The target was the S-adenosylmethionine decarboxylase proenzyme from Clostridia.

Target sequence: MSNSLGRHVLAEIYGCSFEILNNREEVEAIMVNAALEAGAEVREVVFHKFSPQGVSGVVVISESHLAIHTWPELGYAAVDVFTCGDQVNPWDACNYLTEQFKAGHMTATEMKRGLVEDPKEAVNL

Starting binder sequence: MILIAKYKGKEIKFFVSGKRMVMFDPEEGKYSRAKSIIDEEKLEKMSDDEVVEYLESKGFEIIYRVR

Modelled complex:
Amino acid sequence: MSNSLGRHVLAEIYGCSFEILNNREEVEAIMVNAALEAGAEVREVVFHKFSPQGVSGVVVISESHLAIHTWPELGYAAVDVFTCGDQVNPWDACNYLTEQFKAGHMTATEMKRGLVEDPKEAVNL
Amino acid sequence: MILIAKYKGKEIKFFVSGKRMVMFDPEEGKYSRAKSIIDEEKLEKMSDDEVVEYLESKGFEIIYRVR
């Protein structure tokens, strides 16, 4: 077991559909479904549509969160997927997002988070 | 597509995207896959209007589409 509490994927999603990225209802539905693709348990959902374009949102999961901001005019979405636990896979969420946004390609970096001294010695977590 | 429905006295929210449907039951506070309601392969081939009609045939009273 690594010394990290979680996995944090920062994804750049390119060539996305303008119509999808500019539609709060669509982005929200896609993000909620992406969380379940990762195997996560969804707790809360908050999404906002900007004028004249763009959507921001957060899906709070038991295993941390997924977040997004879209630039429909650039066909681009910035996504972060932060998960904890061995049964949750943030890359499954990212792959689903890429497909549903009709993206041309995606690049991403995974960071280990929660690099703490010794998780077994943590008090009352 | 996000749908608001009534079912057996409860307000249920559906999140439909591609071949996936997630159901939120506010009494349980849980988001879950709606696999017991619809087959994902069937869902993939349906328009938004067809999804609404299907859910109505299963006893969900669709109140409105969120938008």

All structures and binding outcomes described here are computational predictions, and none has been measured.

## Mutant 1: R20H

In the starting design, the first reference, binder R20 on strand 3 lay against target N33, E37 and Y96 and formed a salt bridge with E37. Changing it to histidine reduced predicted binding. H20 could not be placed reliably, but a shorter, mostly neutral side chain probably could not maintain the bridge.

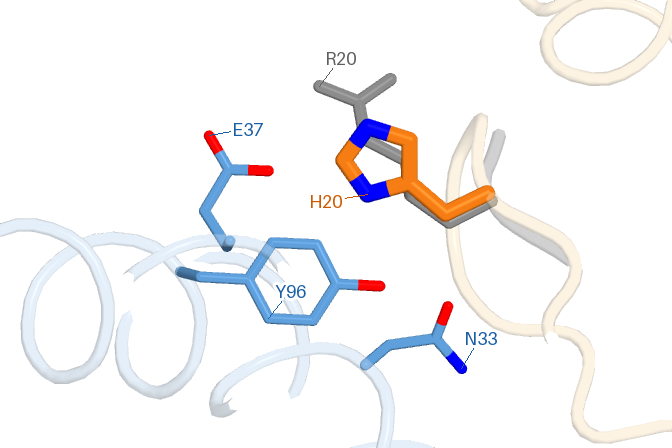
R20H, with the old side chain in gray, the new one in orange and target N33, E37 and Y96 in blue. Each close-up shows one of several predicted models, with close polar atoms joined by dashes; only those that persist from model to model count as bonds in the text.

## Mutant 2: R20N

Asparagine replaced the same arginine, the partner of target E37. This mutant underperformed in silico. Its geometry was uncertain, though the result suggested that polarity alone could not substitute for arginine's reach and charge.

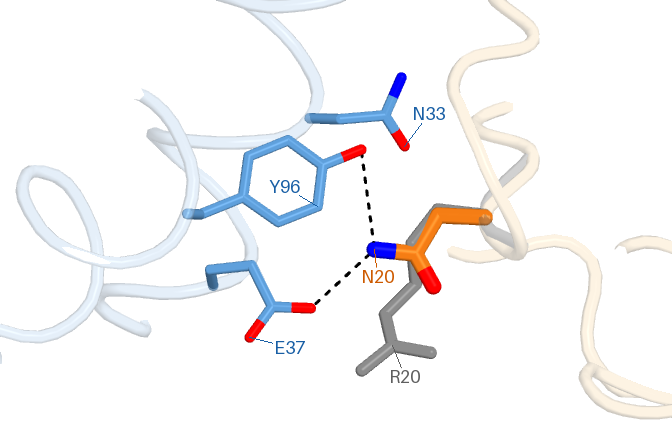
R20N beside target N33, E37 and Y96.

## Mutant 3: M1R

Binder M1, which only grazed target E25, E26 and A29, became arginine. Computed binding went up, and M1R entered the reference. R1 made the same marginal contacts, so packing did not explain the gain. Attraction to the nearby glutamates was a plausible cause.

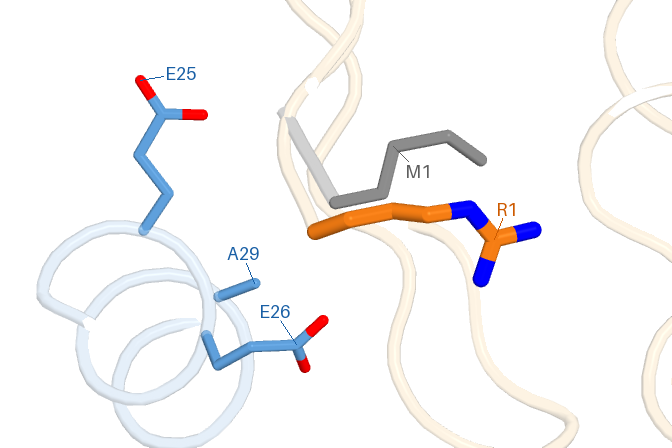
M1R near target E25, E26 and A29.

## Mutant 4: R20Q

Glutamine took the place of binder R20, which had contacted target N33, E37 and Y96. The edit was predicted to destabilize the complex and was dropped. Q20 rested against target N33 and hydrogen-bonded to its side chain and backbone, while binder S17 gained packing with target Y96. These contacts apparently could not repay the lost salt bridge to E37.

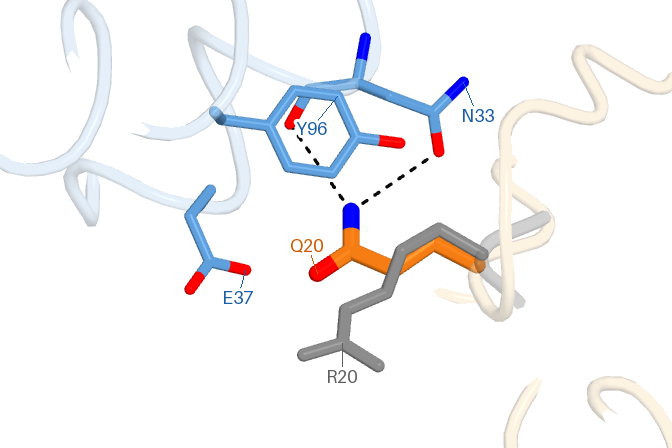
R20Q with target N33, E37 and Y96.

## Mutant 5: K30Y

Binder K30 on strand 4, in faint contact with target E41, was changed to tyrosine. Predicted binding fell sharply, so lysine stayed. The model gave no dependable position for Y30. Losing a positive charge near E41 may have mattered, but the contacts did not account for so large an effect.

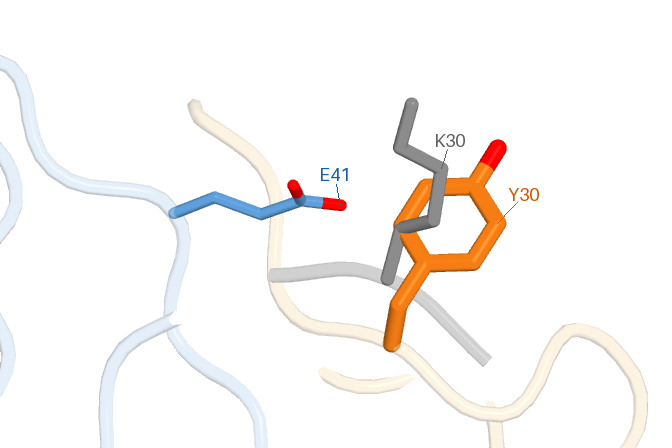
K30Y next to target E41.

## Mutant 6: V22A

Binder V22 on strand 3, packed against V32, N33 and L36 of a target helix, was trimmed to alanine. The mutant was predicted to bind more tightly and became the reference. A22 only brushed those residues, and binder S17 traded a hydrogen bond to target Q100 for one to N33. Removing nonpolar bulk beside the polar N33 may have let the surfaces settle more comfortably.

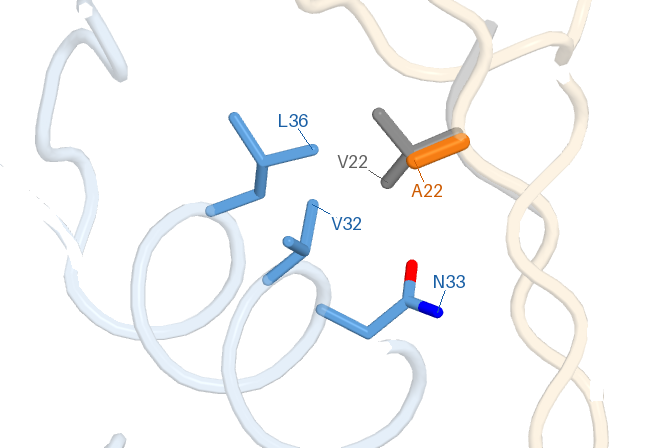
V22A facing target V32, N33 and L36.

## Mutant 7: Y31W

Tryptophan replaced binder Y31, a strand 4 residue lying on target V42, R43 and V45. Computed binding went down, and the edit was discarded. W31 kept those contacts and also reached target V32 and E44. The larger ring touched more of the target but perhaps fitted its shape less well.

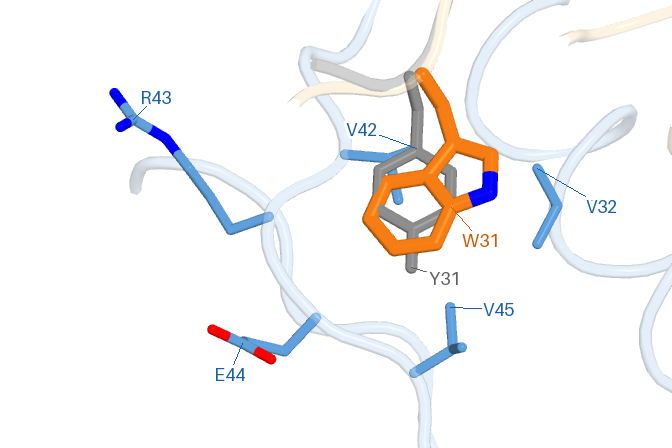
Y31W among target V32, V42, R43, E44 and V45.

## Mutant 8: A22T

Binder A22, just within reach of target V32, N33 and L36, became threonine. Predicted binding was essentially unchanged, and the reference kept alanine. T22 packed against V32 and L36 and hydrogen-bonded to N33. Threonine is about as large as valine, so size alone could not explain this position; its hydroxyl may have offset the cost of bulk beside N33.

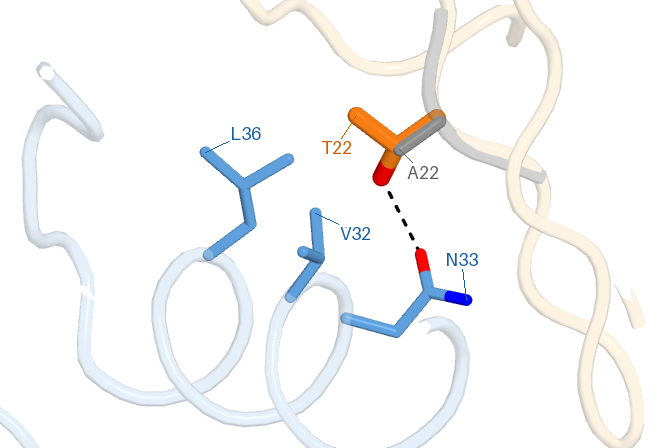
A22T with target V32, N33 and L36.

## Mutant 9: R33L

Leucine was substituted for binder R33 on strand 4, which leaned on target L36 and formed a salt bridge with E37. The mutant underperformed the reference by a wide margin in silico. L33 still touched L36, but the bridge was gone, and binder S17 switched its hydrogen bond from target N33 to Q100. The charge pair was probably arginine's main contribution.

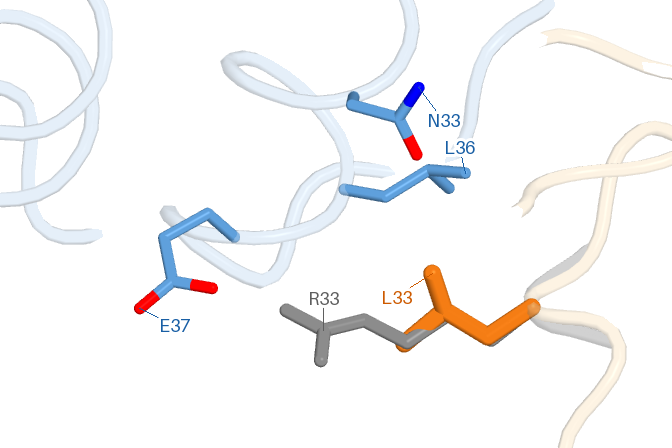
R33L near target N33, L36 and E37.

## Mutant 10: F15Q

Binder F15 on strand 2 covered target E28, A29 and V32, with a backbone hydrogen bond to N33. With glutamine there, the binder was predicted to bind more weakly, so F15 remained. Q15 hydrogen-bonded to E28 and kept the other contacts. Among several shifts elsewhere, binder K13 gained a salt bridge to E28, and binder V66 lost contact with target E25. The patch around A29 and V32 seemed to prefer a more hydrophobic cover.

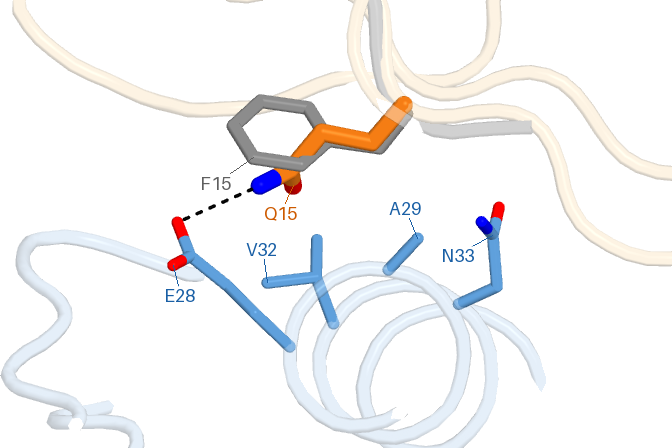
F15Q against target E28, A29, V32 and N33.

## Mutant 11: Y31L

Binder Y31, spanning target V42, R43 and V45, was changed to leucine. Predicted binding was greatly reduced, and tyrosine was retained. L31 touched target V32 and V42 but no longer R43 or V45. Together with the tryptophan result, this suggested a site suited to a flat ring of tyrosine's size.

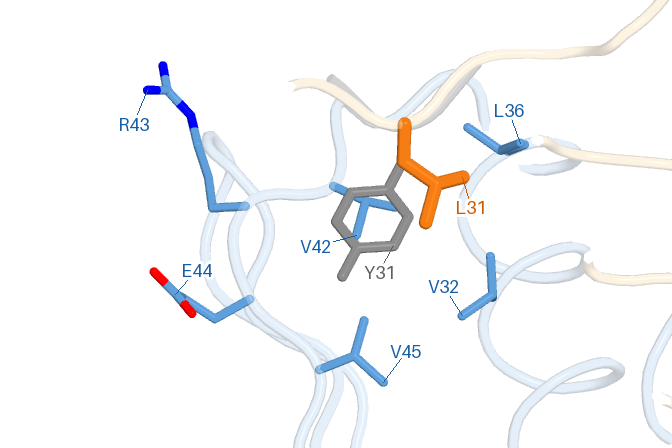
Y31L with target V32, L36 and V42 through V45.

## Mutant 12: Y64K

Lysine replaced binder Y64 on strand 5, which both packed against target E25 and hydrogen-bonded to it. The edit was predicted to destabilize the complex severely and was not kept. K64 found no lasting contact with the target. A flexible positive charge apparently could not replace a well-placed ring and hydroxyl, even near a glutamate.

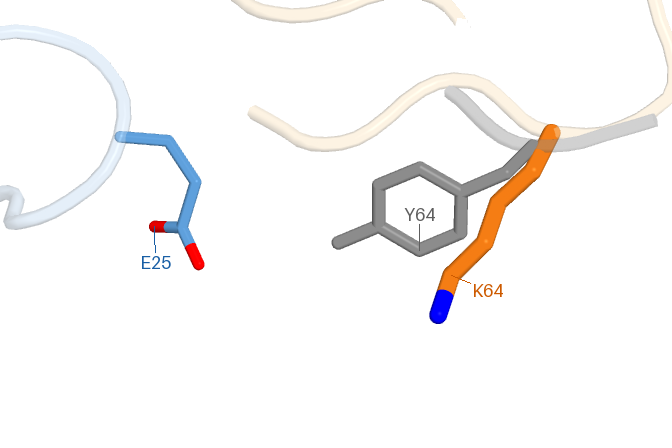
Y64K beside target E25.

## Mutant 13: V66S

Binder V66, a loop residue resting on target E25, became serine. This mutant outperformed the reference in silico and took its place. S66 still touched E25, and binder S17 hydrogen-bonded to target Q100 instead of N33. The contacts gave no clear cause, though a small polar residue may be a better neighbor for a carboxylate.

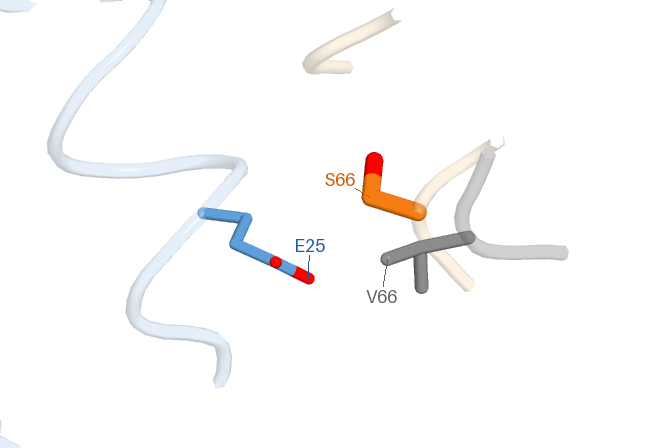
V66S next to target E25.

## Mutant 14: F15Y

Tyrosine added a hydroxyl to binder F15, the ring over target E28, A29 and V32. Computed binding stayed about level, and the reference stood. Y15 preserved that packing and the backbone hydrogen bond to target N33, so the hydroxyl seemed to add little.

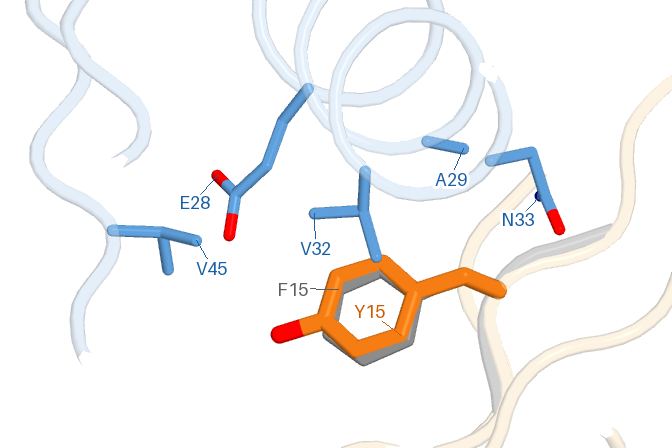
F15Y over target E28, A29, V32 and N33.

## Mutant 15: S17A

Binder S17 on strand 2 touched target I30 and hydrogen-bonded through its side chain to Y96 and Q100. Changing it to alanine left predicted binding much the same, and serine stayed. A17 retained the I30 contact and a backbone hydrogen bond to Y96. The hydroxyl's bonds were probably worth little more than those it could make with water.

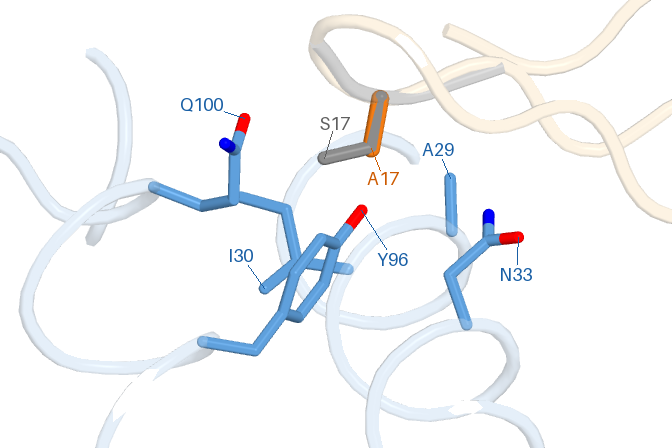
S17A among target A29, I30, N33, Y96 and Q100.

## Mutant 16: F15M

Methionine replaced binder F15 at the patch formed by target E28, A29 and V32. The mutant roughly matched the reference in silico and was not adopted. M15 lost the packing against E28 but held A29, V32 and the backbone bond to N33. Binder K13 and K30 gained salt bridges to target E28 and E41, respectively. Hydrophobic cover seemed sufficient without a ring, although those bridges may have compensated.

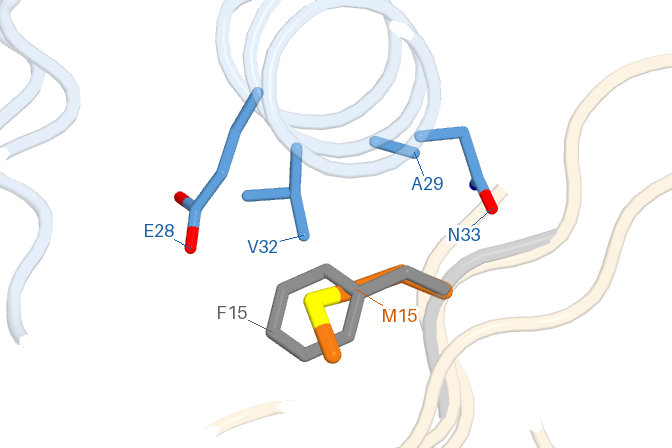
F15M with target E28, A29, V32 and N33.

## The best design and what the predictions favored

The best design carried M1R, V22A and V66S. It was predicted to bind far more tightly than the start, and its interface was modelled with confidence.

Final binder sequence: RILIAKYKGKEIKFFVSGKRMAMFDPEEGKYSRAKSIIDEEKLEKMSDDEVVEYLESKGFEIIYRSR

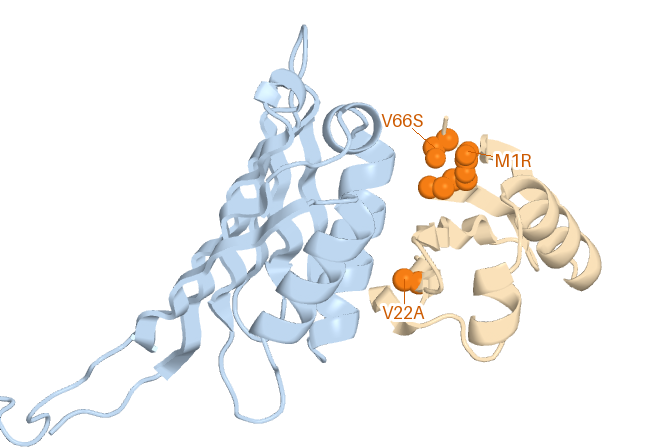
The final complex, with the target in pale blue, the binder in pale orange and side chains that differ from the start as orange spheres.

The predictions favored a binder that met the target's acidic surface with well-placed positive charges. Binder R20 and R33 both paired with target E37, and every replacement tried lowered computed binding. Arginine was also preferred at binder position 1, near target E25 and E26, and lysine over tyrosine at position 30, for less certain reasons.

Packing mattered too. The models favored binder Y31 on target V42 and V45, binder Y64 on target E25, and a large, mainly hydrophobic residue at binder position 15, whether phenylalanine, tyrosine or methionine. Small side chains suited other binder positions: alanine or threonine at 22, serine or alanine at 17, and serine at 66.

The predictions argued against removing either arginine at target E37, resizing binder Y31, exchanging Y64 for lysine, or placing glutamine at position 15 or valine at 22. Additional contacts alone did not guarantee better computed binding.